A binder for the Coenzyme Q-binding protein COQ10 START domain-containing protein from Caldivirga faced a problem of fit. The site combined loops and helices rich in nonpolar side chains, interspersed with polar groups that would need partners if shielded from water. The structures and binding effects described here were computed, not observed.

Target sequence: MIQFTVSKRTSIPKDTLWSLVSRVEDYPKYWHGHREVKVIGSSGGKLLVNIRFAFNGPLNHGTAYVELGNYTVTFNFLKGPFKGTHIIKVKDGELTSEWNIKLNPLLTPMSKWIINHFKQGSEHALERIIKDAELIMKTPSS

Starting binder: MKMFSKKELKEKMKELAELMEEFMKQLKEAFKQFGKQNGGFGPIDPKELEEEYGKYFKNLVKEPKTNKKGQEIVLEMLETLREMKKEEER

Predicted structure:
């Protein structure tokens, strides 16, 4: 079981952050461990997505349901290298990435390497989101 | 989930061993590439990787015989490997 949270404080308004965080298919732009996130359907207020991971080995694809609402994006991973949740929360003053996942048993022996990768990837992703949001705030529509 | 019979367990472990051969080959190849490029995992010693998987399989063989949780792990591994094989055949 892998459980951790990464948070970044920011002065950016939540609506600006949400405009980026809600773009599910853009997540590879921020989480570089994701090569592609593609919406392939929807049902019951959830998006069904295919995910390609940047790892060039076996188990480099997965599927998830994604829920959007109340400044929160929830990935529920169903198939692939792991199962569980990744929750991205947007608040005034704070952007948070929360992971609660269990590796596919084929990958359990690699846990220590994978944990470090996911922590670093989430730290960098939140930084990238904030940086892009800052650029939006500097170049308002005229 | 119901516990496997002794015969069912033997058949499932045989299938698992067959499917794991290709998985381990692909995994080792992928980690040679990541180790050199620093793909976010950092360098991974192939000997250490082999040791971790060897210990894991040794325990996996012992646990399914007497442990429902261990048998659930075997099923999840088989489901994953079977699905990967179907994808390769497309």
């Amino acid at each position: 079981m892998i459980q951790f949270t990464v948070s970044k404080r920011t002065s950016i308004p939540k609506d600006t952050l949400w405009s980026l965080v809600s773009r599910v298919e853009d997540y590879p732009k921020y989480w570089h461990g994701h090569r592609e996130v593609k919406v392939i359907g929807s049902s019951g207020g959830k998006l069904l997505v295919n995910i390609r991971f940047a790892f060039n080995g076996p188990l480099n694809h997965g599927t998830a349901y994604v829920e959007l609402g109340n400044y929160t994006v929830t990935f529920n991973f169903l198939k692939g290298p792991f199962k569980g949740t990744h929750i991205i929360k947007v608040k005034d003053g704070e952007l948070t990435s929360e992971w609660n996942i269990k590796l596919n048993p084929l990958l359990t022996p690699m846990s220590k390497w994978i944990i470090n990768h996911f922590k670093q990837g989430s730290e960098h992703a939140l930084e990238r989101i904030i940086k892009d949001a800052e650029l939006i705030m500097k170049t308002p529509s005229s | 989930m119901k516990m496997f019979s002794k015969k069912e367990l033997k058949e499932k472990m045989k299938e698992l061993a067959e499917l794991m051969e290709e998985f381990m080959k692909q995994l080792k190849e992928a980690f040679k590439q990541f180790g050199k490029q620093n793909g976010g995992f950092g360098p991974i010693d192939p000997k250490e990787l082999e040791e971790e998987y060897g210990k894991y399989f040794k325990n996996l063989v012992k646990e399914p015989k007497t442990n429902k949780k261990g048998q659930e792990i075997v099923l999840e591994m088989l489901e994953t490997l079977r699905e990967m094989k179907k994808e390769e055949e497309r």

The 90-residue binder met the target with three helices and a loop between the first two. Each mutant was made from the parent, the best design up to that point, and compared with it.

The predicted effect of A30I+Y53M on affinity was detrimental. In helix 1, I30 reached beyond the target's F55 to N56, G57 and P58. In helix 2, however, M53 lost the tyrosine's hydrogen bond to the backbone of target L106 and its contact with M110. The wider reach apparently did not compensate.

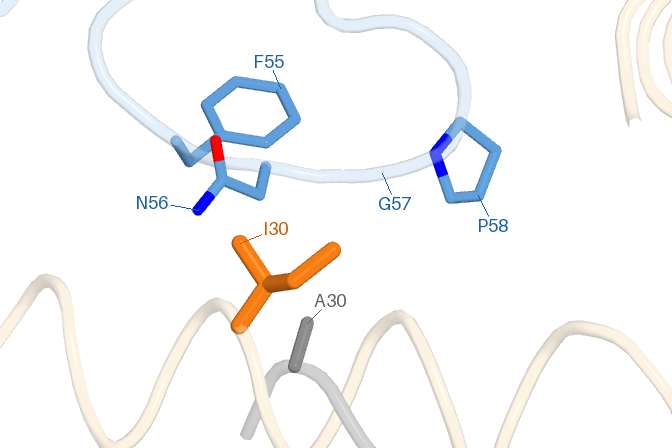
A30I beside target F55, N56, G57 and P58, with the old side chain gray, the new one orange and target residues blue. Throughout, dashed lines are the polar contacts of just the one model drawn; the description keeps to bonds found in a majority of the models.

With Q26M+M77A+M84I, the modelled complex stayed about as stable as before. Binder M26 still met target P58, and I84 in helix 3 still met P58 and L59. A77 nearly withdrew from target P105 and L106, suggesting that methionine's bulk there was dispensable in this combination.

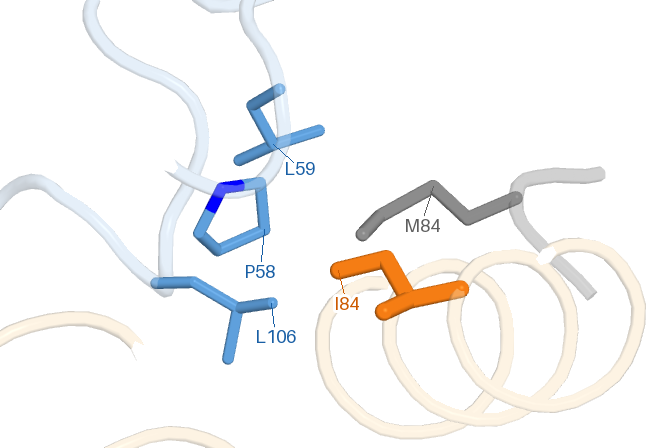
M84I with target P58, L59 and L106.

The binder was next changed by A30V+Y53V, and impaired binding was predicted. V30 added a contact with target G57, while V53 retained only P109. Like methionine, valine had no hydroxyl to offer the backbone of target L106, although the accompanying edit again prevented assigning blame.

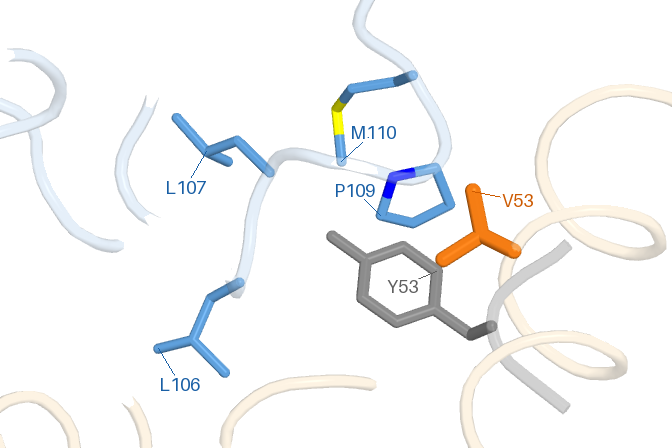
Y53V with target L106, L107, P109 and M110.

F31I+I44V was expected to make the binder more potent, and this mutant became the parent. I31 in helix 1 still lay against target F55 and M110, and V44 in the loop against W113. Binder F34 gained target H117, and binder E52 gained P109. The smaller side chains may have let their neighbours settle closer.

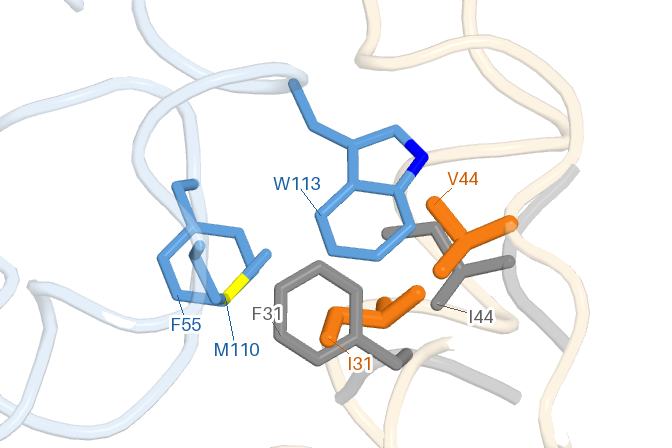
F31I+I44V with target F55, M110 and W113.

For F23L+F41Y+L49S, the interface was predicted to bind far worse. Binder F23 had covered target P58 and L106, and loop residue F41 had spanned F55, M110, W113, I114 and H117. Neither replacement held a lasting contact, S49 gave up the leucine's hold on target W113, and the binder shifted position. Disturbing several nonpolar supports together probably unseated it.

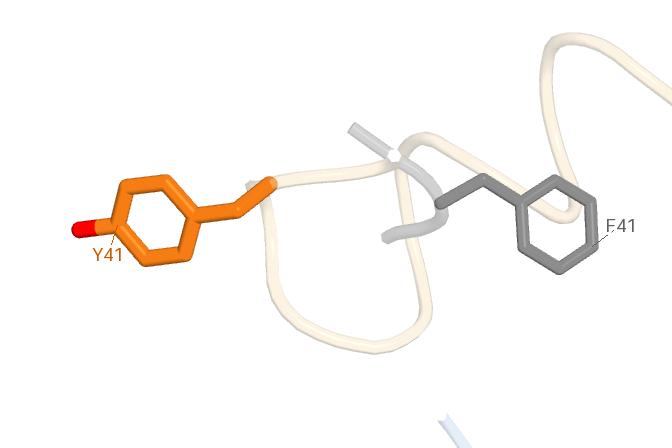
F41Y, with the old binder superimposed on the new pose and no target residue near enough to draw.

The computed effect of F41K+V44D+Y53L on affinity was unfavorable. Binder K41 only grazed target W113, D44 left it, and L53 lacked the hydrogen bond to target L106. Charged side chains, which are costly to strip of water, seemed poorly suited to the nonpolar surface beneath the loop.

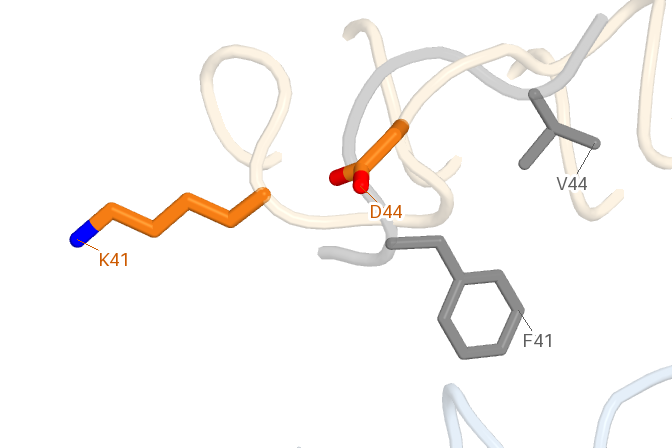
F41K+V44D, with the old binder superimposed on the new pose and no target residue within drawing range.

Owing to F34Y+E50D+M84I, the modelled complex strengthened, and all three edits were carried forward. Y34 in helix 1 kept the ring's contacts with target A54, F55 and H117 and added a hydrogen bond to H117, as did the backbone of binder G40. Position 50 remained unengaged, and I84 kept the methionine's partners. The new bonds offered a plausible explanation, though F34Y was never tested alone.

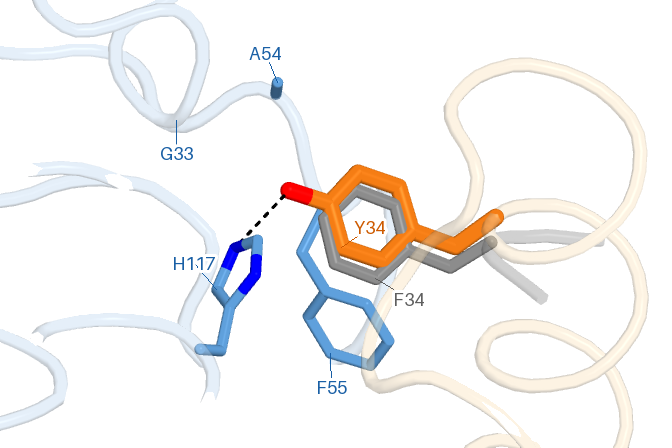
F34Y with target G33, A54, F55 and H117.

When the binder was changed by Q26M+L81A, no net effect on binding was predicted, and the parent was retained. M26 met target P58 just as glutamine had, while A81 in helix 3 scarcely reached L106. Other binder residues surrounding that leucine may have made the loss tolerable.

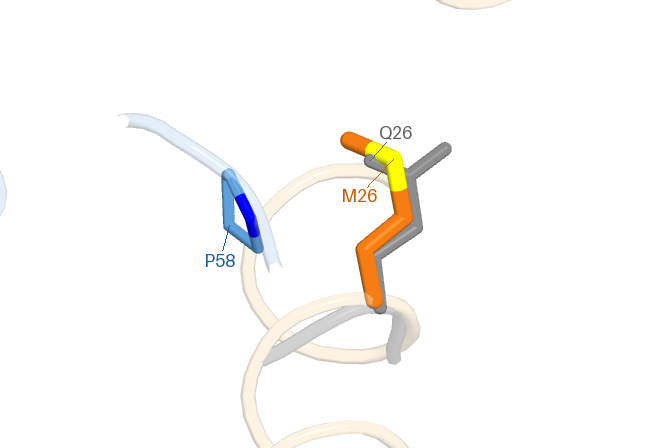
Q26M with target P58.

L27W+Y34A+M77W was expected to leave the binder far less potent. W27 in helix 1 added target P58 and L107, and W77 kept P105 and L106. A34 lost the tyrosine's packing and its bond to target H117, while binder A30 and I31 lost F55. Both the missing ring and crowding by tryptophan could have contributed.

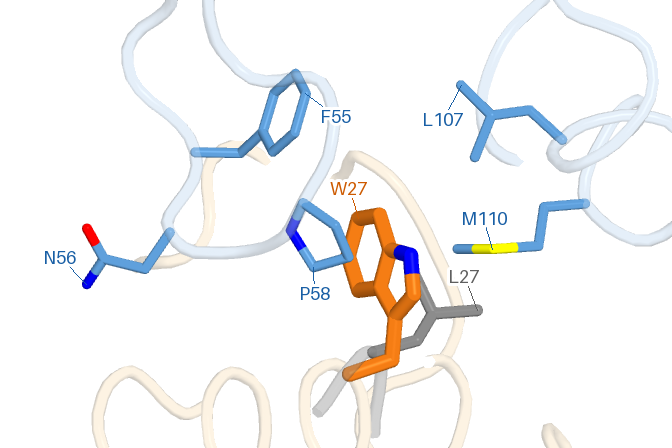
L27W with target F55, N56, P58, L107 and M110.

For Y56H+E76L+E83R, the modelled interface bound much more weakly. H56 in helix 2 preserved the hydrogen bond to the backbone of target P105 but lost T108, and L76 still touched P105. In helix 3, R83 abolished the salt bridge to target K79. Reversing that charge was a likely cost, alongside the smaller ring at 56.

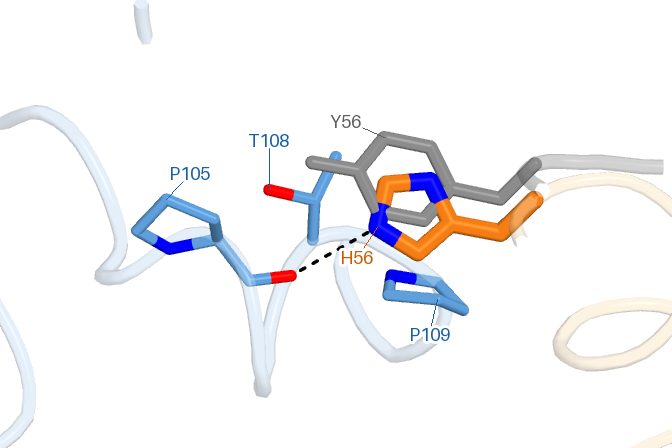
Y56H with target P105, T108 and P109.

The expected effect of L27I+F41H on affinity was adverse. Binder I27 kept target F55 but traded M110 for P58. H41 found no stable partner, and the bond from binder G40 to target H117 disappeared. Histidine, though aromatic, was perhaps too polar to stand in for phenylalanine.

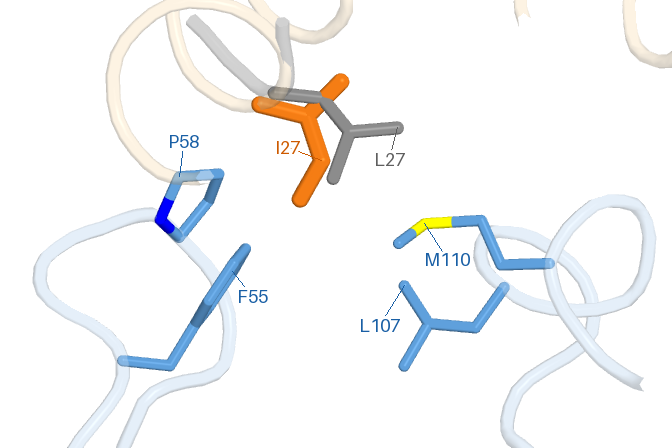
L27I with target F55, P58, L107 and M110.

With E48K+Y56K, the predicted complex weakened sharply. E48 in helix 2 had formed a salt bridge with target K112 and rested on W113; lysine did neither and may have repelled K112. Binder K56 hydrogen-bonded to target T108 instead of the P105 backbone, and binder Y34 lost H117, suggesting a disturbance beyond the edited positions.

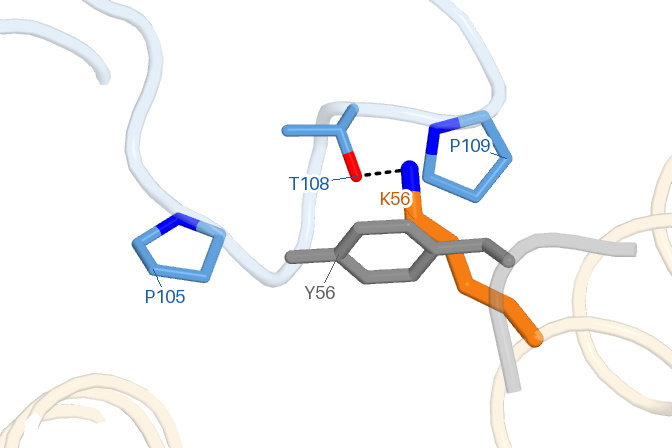
Y56K with target P105, T108 and P109.

The binder was then altered by F23N+A30V+E52A, with impairment as the computed result. Polar N23 abandoned target P58 and L106, V30 moved from F55 to N56 and G57, and A52 lost W113 and nearly lost P109. Binder L27 and I31 also left target F55, consistent with a loosened first helix.

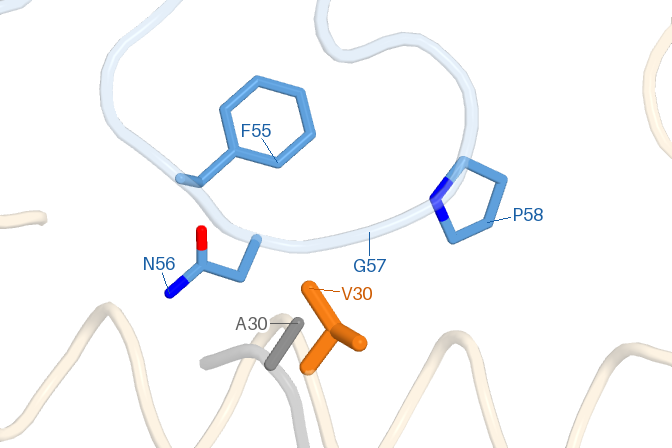
A30V with target F55, N56, G57 and P58.

G40E+E48A+E76D was predicted to render the binder less potent. E40 lost glycine's backbone bond to target H117, and A48 touched W113 but could not pair with K112. D76 stayed on target P105. Binder F41 lost target F55 and M110, perhaps because its loop depended on glycine's conformational freedom.

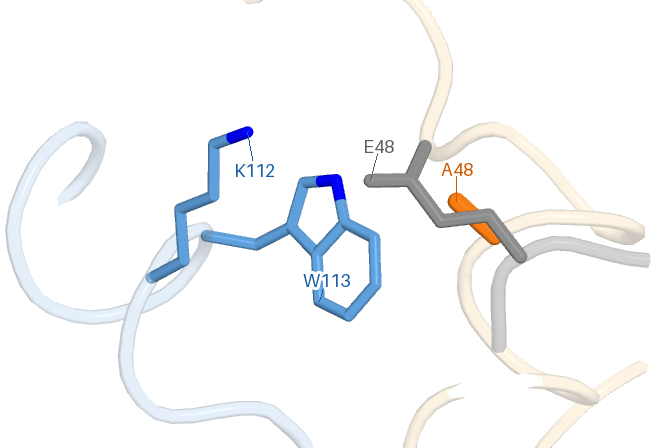
E48A with target K112 and W113.

For F41L+Y56V+T80L, the computed interface bound far worse. Binder L41 retained only target H117, while V56 kept P109 but lost T108 and the bond to P105. L80 in helix 3 exchanged target L59 for P105 and kept L106. Nonpolar character alone apparently could not replace the reach of the two rings.

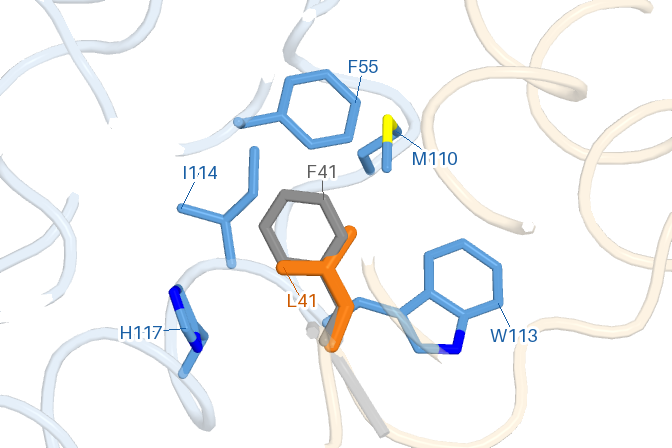
F41L with target F55, M110, W113, I114 and H117.

The predicted effect of G40K+E52Y on affinity was strongly detrimental. Binder K40 lost the backbone bond to target H117, and Y52 exchanged W113 for T108 while keeping P109. Binder Y34 also came away from target A54 and F55. Replacing glycine may again have distorted the loop, though the bulkier residue at 52 could have shared responsibility.

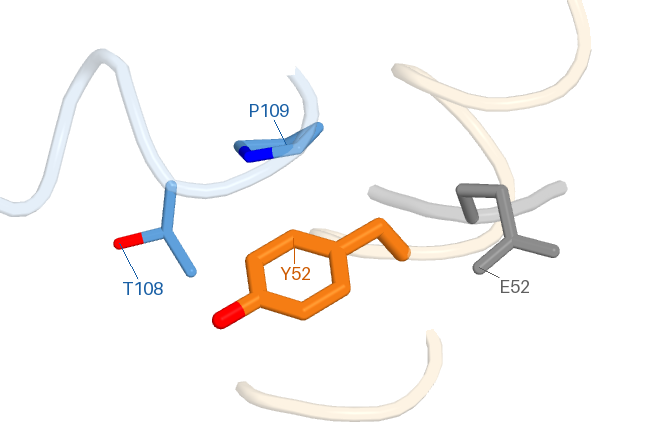
E52Y with target T108 and P109, the old binder superimposed on the new pose.

The best design carried F31I+F34Y+I44V+E50D+M84I. It was predicted to bind better than the starting binder, and its interface was modelled with confidence.

Final binder: MKMFSKKELKEKMKELAELMEEFMKQLKEAIKQYGKQNGGFGPVDPKELDEEYGKYFKNLVKEPKTNKKGQEIVLEMLETLREIKKEEER

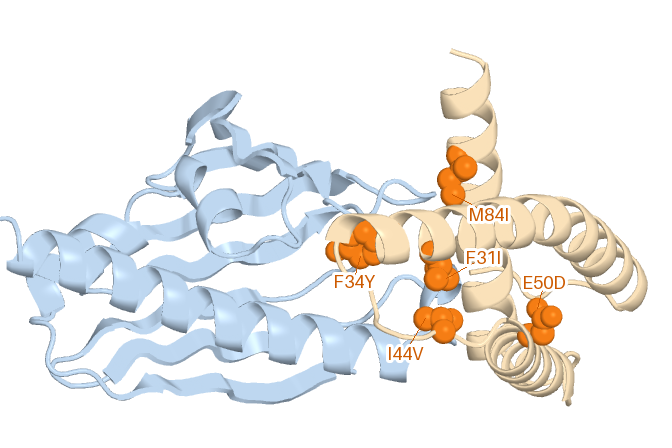
The final complex, with the target pale blue, the binder pale orange and side chains differing from the start shown as orange spheres.

The predictions favored a broad nonpolar surface secured by a few polar bonds, although combined edits left individual contributions uncertain. Binder F23 covered target P58 and L106, while L27, a small A30 and I31 accommodated F55. In the loop, F41 spanned target F55, M110, W113 and H117, with V44 and nearby L49 against W113. Tyrosines at binder positions 34, 53 and 56 combined packing with hydrogen bonds to target H117 and the backbones of L106 and P105, respectively. Binder G40 supplied another bond to H117, and acidic E48 and E83 complemented target K112 and K79.

Binder positions 26, 77, 81 and 84 appeared more forgiving of the substitutions tried. The predictions argued against replacing F23, G40, F41 or the three tyrosines, enlarging residue 30, introducing tryptophans at 27 and 77, and removing or reversing the charges that faced the target's lysines.